Editing a minibinder against a B3/B4 tRNA-binding domain-containing protein

The starting design is an 84-residue minibinder that lays an acidic helix across a basic face of its target, a B3/B4 tRNA-binding domain-containing protein from Actinomycetes.

Target: MTIGSDILAPNPGMRILATAVRGIDNRTANPEIDALLAESWRAMGELAATYGSAQQHPLVAPWRDALRAMGGNGKKFPCAIESMVRRAFKSPEPVRLNPLTDFLHAMSLRHVVPLGAFDSAETGDGQIDLRRTRDGDTFRALDADEAVPVEPGEVAYAWQEHVLTRHFVWRQAARALIEPRTTDAVIVVELLPQLDEAATEAFAGDLAEGLAKHFGDAATPRILGADDTTVELGR

Starting binder: MDFEITYDPKTHTLYMNDIEITSFEVFQDLLDELSGGDDDDPDIEDFMMDMNDIIDLLEEGAYDAAEEEAEDLNQKIAEYKESQ

The binder's second helix forms salt bridges with the target's R64, R86, R87, K90 and R171, and its far end reaches the target's V95, L97 and L142. The first helix rests against the target's K76, F77 and W170, while the third reaches K90. All structures and effects on binding described here are computed predictions, not measurements.

Round 1 makes the edit Q28L in the binder's first helix, where the glutamine lies against the target's K76 and F77. The edit is predicted to strengthen binding and is carried forward. The leucine keeps the contact with F77, and a nonpolar side chain probably suits that aromatic ring better than an amide does.

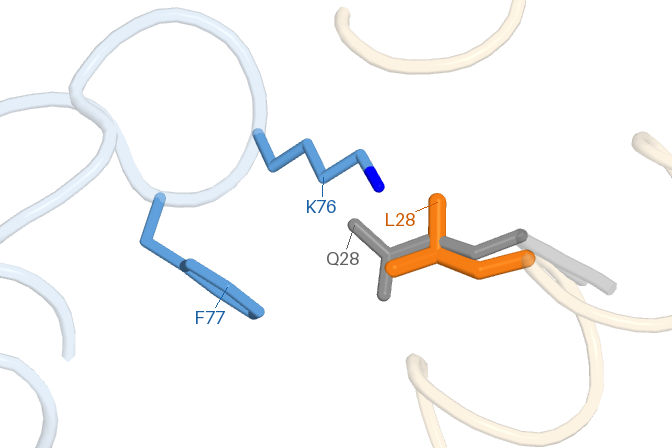
Q28L beside the target's K76 and F77, with the old side chain in gray, the new one in orange and target residues in blue. In every panel, a dashed line is a polar contact in that particular model; the discussion ignores those that don't recur across predictions.

Round 2 adds D56L, E60R and A62F. Binder D56 forms a salt bridge with the target's R171, E60 pairs with R87 and touches L97, and A62 touches V95. The result is a predicted gain, and this becomes the best design so far. L56 now lies against R171, R60 stays on L97, and F62 covers both V95 and L97. Added nonpolar contact may outweigh the lost salt bridges, but no single edit can be given the credit.

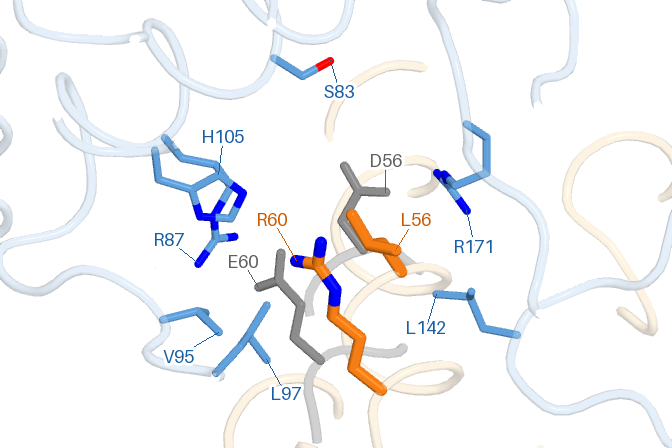
E60R and D56L, with target residues including R87, V95, L97 and R171.

In round 3, F24S replaces a binder phenylalanine that sits against the target's F77 and W170. A large predicted loss follows. The serine only grazes the target's K76, and binder L28 loses its contact with F77 as well. The phenyl ring seems to hold together an aromatic cluster that a small polar residue cannot support.

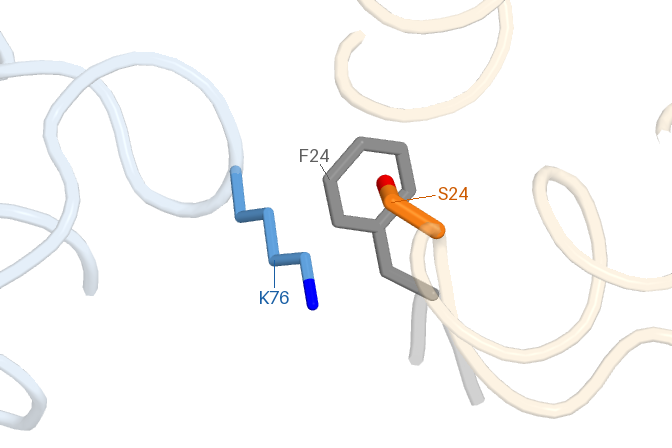
F24S near the target's K76, with the old binder laid onto the new pose.

Round 4 combines E45D, M48I and L57F in the second helix. Binder E45 pairs with the target's R64 but lies near the like-charged E82; M48 brushes K75 and K76, and L57 brushes R87 and V95. Predicted binding hardly changes, and the edits are not kept. D45 retains the salt bridge, I48 remains marginal, and F57 settles against V95. The main charge pairing survives, and the added contact brings no evident net benefit.

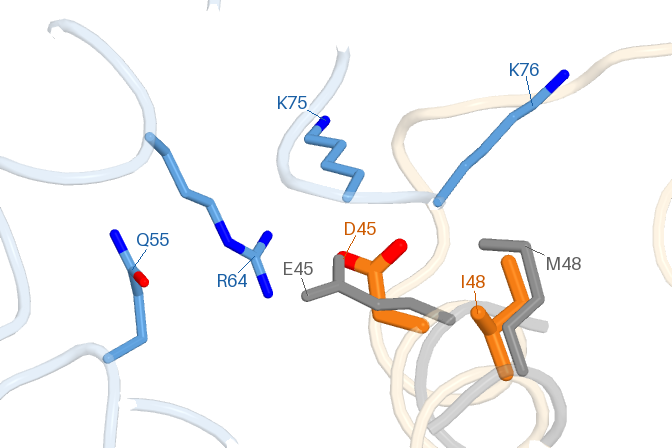
E45D and M48I, with the target's Q55, R64, K75 and K76.

Round 5 tries D32E, M48I and E69D. Binder D32 has no lasting contact with the target, M48 is at the fringe, and E69 forms salt bridges with the target's R87 and K90. There is no clear predicted gain or loss, so the best design so far stands. E32 reaches the target's K76, I48 stays peripheral, and the shorter D69 loses both partners. The changes might offset each other, or these salt bridges might simply be worth little.

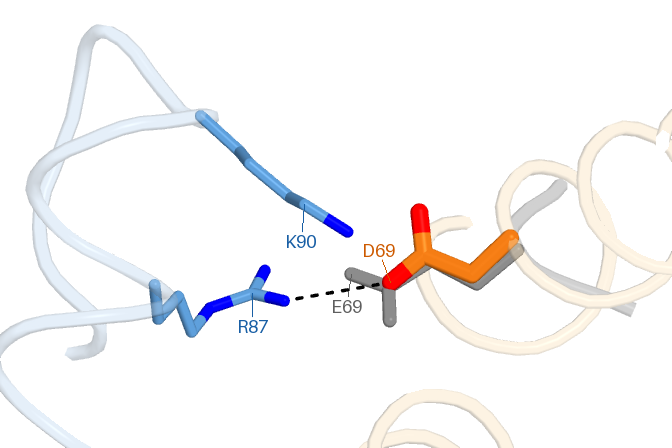
E69D, with the target's R87 and K90.

The edit in round 6 is E59P. This glutamate, late in the binder's second helix, forms a salt bridge with the target's R171 and touches L142 and the like-charged D143. Binding is predicted to weaken sharply. Proline still touches L142 and D143, but the salt bridge is gone. Proline also lacks the backbone NH that a helix uses for hydrogen bonding, so either lost pairing or a disturbed helix could be responsible.

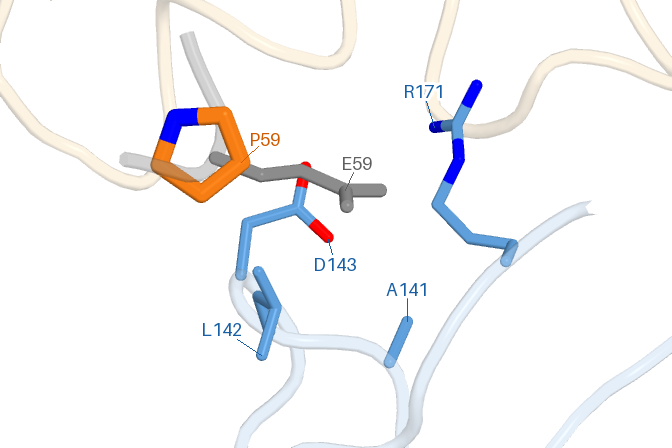
E59P, with the target's A141, L142, D143 and R171.

Round 7 brings together F24Q, D53E and E59Q. Binder F24 contacts the target's F77 and W170, D53 pairs with R86 and K90 while touching R87, and E59 pairs with R171. Together the edits give a predicted loss and are discarded. Q24 keeps W170 but loses F77, E53 shifts its salt bridge to R87, and Q59 no longer pairs with R171. Removing the ring at position 24 is a plausible cause, given round 3, though the other edits may contribute.

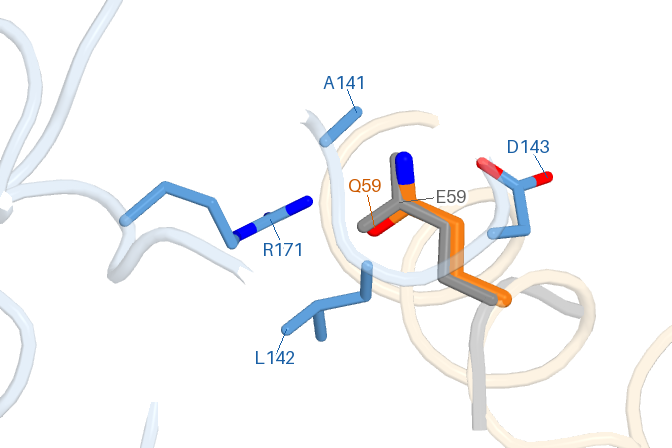
E59Q, with the target's A141, L142, D143 and R171.

Round 8 tests E59Q alone, again replacing the binder glutamate that lies by the target's L142, D143 and R171. Predicted binding stays about level, and the edit is not adopted. Glutamine keeps the L142 and D143 contacts and hydrogen bonds to R171, with no charge to repel D143. A negative charge here thus appears dispensable. That suggests proline's effect on the backbone, or its inability to bond with R171, explains round 6, and it points to F24Q or D53E in round 7.

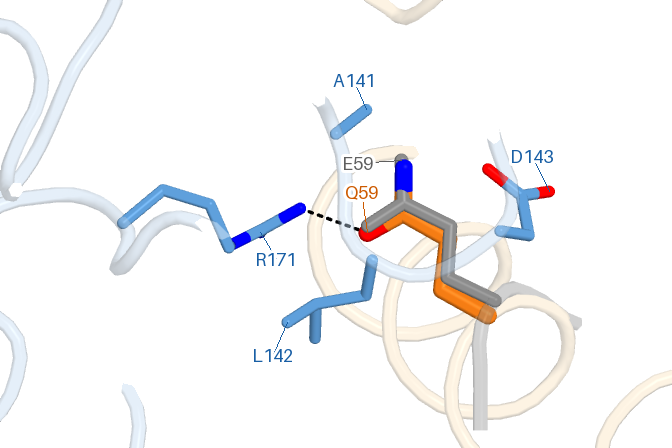
E59Q as a single edit, beside the target's L142, D143 and R171.

Round 9 makes L28S, M48I and R60L. Binder L28 rests on the target's K76 and F77, M48 skims K75 and K76, and R60 touches L97. The combination is predicted to weaken binding and is dropped. S28 loses F77 and only just reaches K76, L60 moves from L97 to L142, and I48 remains marginal. Since M48I appeared in two neutral rounds, the likelier cause lies at position 28, position 60 or both.

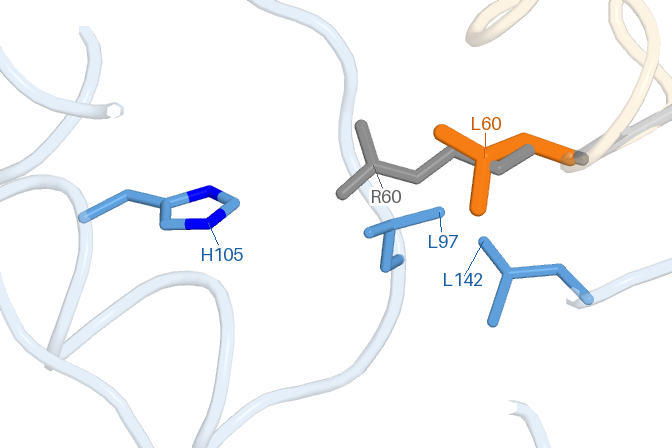
R60L, with the target's L97, H105 and L142.

In round 10 the edits are L28V, L57F and E69R. Binder L28 contacts the target's K76 and F77, L57 lightly touches R87 and V95, and E69 pairs with R87 and K90. The prediction is essentially unchanged, and none is carried forward. V28 contacts K76 but not F77, F57 meets V95, and R69 hydrogen bonds to the target's S91. Even reversing the charge at 69 is tolerated in this company, as is a smaller nonpolar residue at 28, although opposing effects could be hidden.

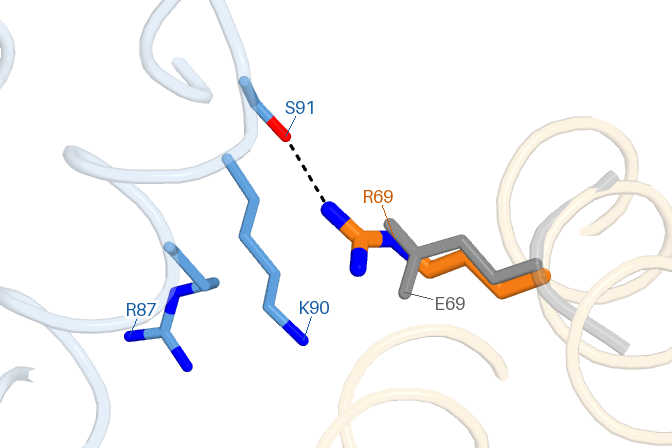
E69R, with the target's R87, K90 and S91.

Round 11 makes D29E, at a first-helix position that does not consistently touch the target. It has no appreciable predicted effect and is set aside. The glutamate finds no partner either, as might be expected for a conservative edit away from the contact surface.

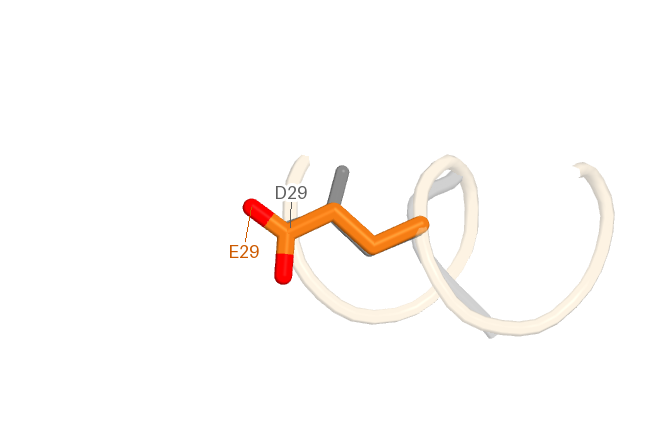
D29E, with no target residue near enough to be drawn.

Round 12 isolates E69D, shortening the binder side chain that pairs with the target's R87 and K90. Again predicted binding holds steady, and the best design so far is retained. The aspartate loses both salt bridges, so they appear to contribute little. Exposed charge pairs often do, because water solvates the separated charges well.

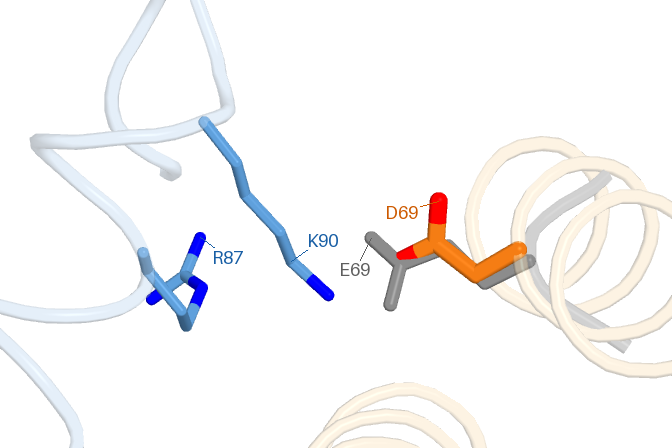
E69D as a single edit, with the target's R87 and K90.

Round 13 combines E45L, N52H and E69N. Binder E45 pairs with the target's R64, and E69 with R87 and K90. Binder N52 nestles against W170 and hydrogen bonds to both W170 and R171, with a backbone hydrogen bond to R171 as well. The predicted loss is large, and the edits are rejected. The binder can no longer be placed reliably, so no new contacts can be read. Position 69 has tolerated other edits, which leaves suspicion on the lost acid at 45 and the bulkier residue at 52.

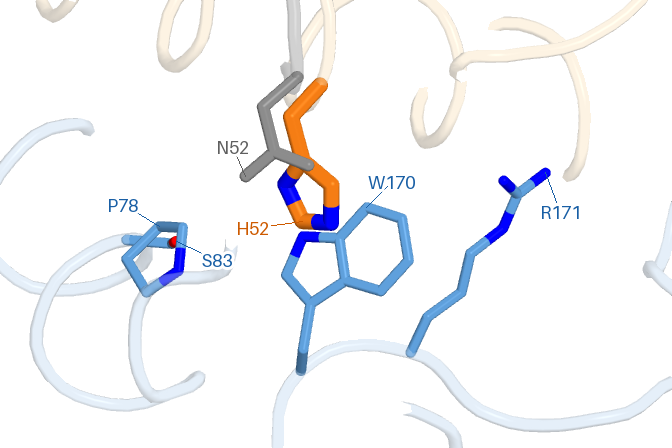
N52H, with the target's P78, S83, W170 and R171.

Round 14 makes D39E in the loop between the binder's first two helices, where the aspartate grazes the target's N73, K75 and K76. The edit is neutral for predicted binding and is not kept. The longer glutamate lies against the target's K76 and forms a salt bridge with it, but this pair at the rim apparently adds little.

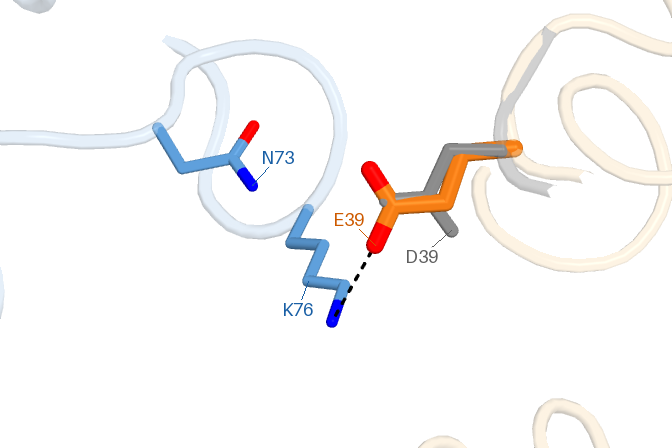
D39E, with the target's N73 and K76.

Round 15 tries L28M, D39Y and D40W. Binder L28 touches the target's K76 and F77, D39 is near the same loop, and D40 forms a salt bridge with K75. These edits are predicted to weaken binding greatly and are discarded. M28 keeps only K76, Y39 touches K76 and makes a backbone hydrogen bond to K75, and W40 hardly reaches K75. Swapping two acids for bulky aromatics beside these lysines may be costly, but the effect cannot be separated from that of L28M.

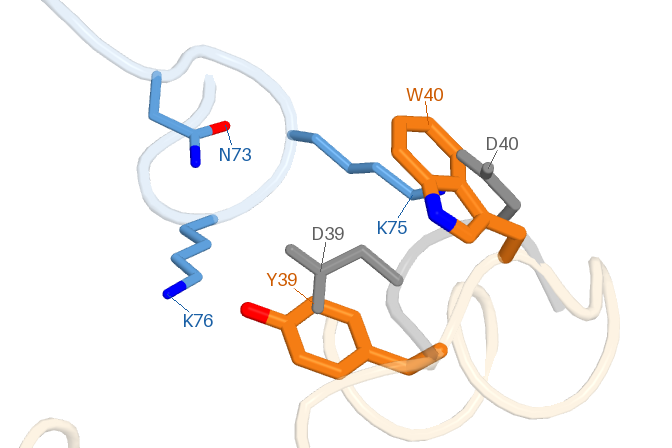
D39Y and D40W, with the target's N73, K75 and K76.

Round 16 makes the single edit N52F, replacing the binder asparagine that hydrogen bonds to the target's W170 and R171. The outcome is a large predicted loss, and the edit is not kept. Phenylalanine touches both residues but makes none of the hydrogen bonds, and binder L56 loses its contact with R171. The site seems to need a compact polar side chain, which would also fit the result with histidine in round 13.

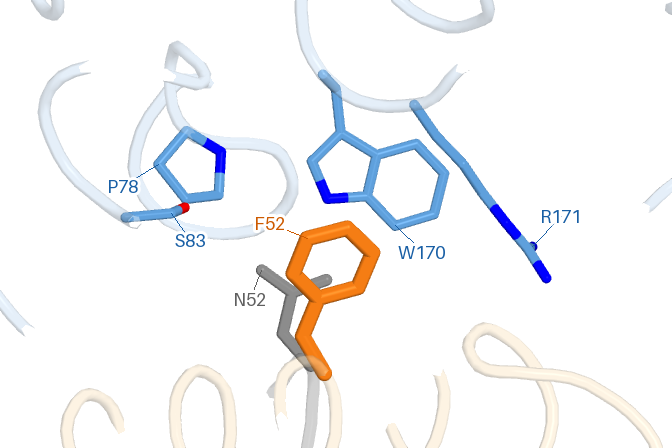
N52F, with the target's P78, S83, W170 and R171.

The best design overall is the one from round 2. It carries Q28L, D56L, E60R and A62F, and shows a large predicted gain over the start, with a confidently modelled interface.

Final binder: MDFEITYDPKTHTLYMNDIEITSFEVFLDLLDELSGGDDDDPDIEDFMMDMNDIILLLERGFYDAAEEEAEDLNQKIAEYKESQ

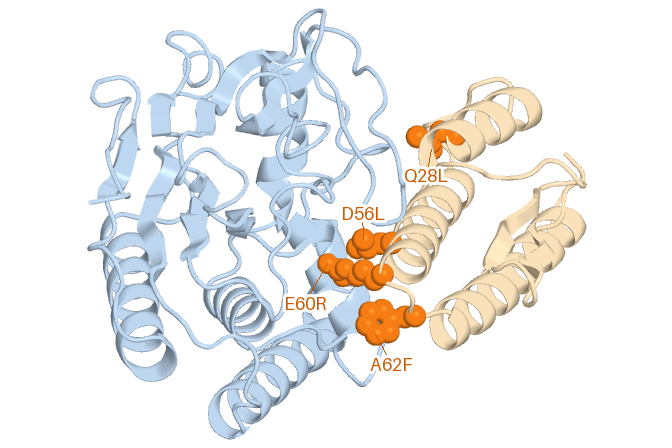
The final complex, with the target in pale blue, the binder in pale orange and the side chains that differ from the start as orange spheres.

Against this target, the predictions favor two anchors above all: an aromatic ring at binder position 24, against the target's F77 and W170, and a small hydrogen-bonding asparagine at 52, against W170 and R171. Leucine is preferred to glutamine at 28, beside F77. Binder L56, R60 and F62 are favored as a set, covering the target's R171, L97 and V95. Position 59 accepts glutamate or glutamine, either of which can bond to R171.

The favored design also keeps acids at binder positions 40, 45, 46, 50 and 53, facing the target's K75, R64, R86 and K90, although none is tested alone. Salt bridges at the rim, from binder positions 32, 39 or 69, make little predicted difference. The changes to avoid are a small polar residue at 24, a bulky ring at 52, proline at 59 and, less certainly, large aromatics in place of the loop acids at 39 and 40.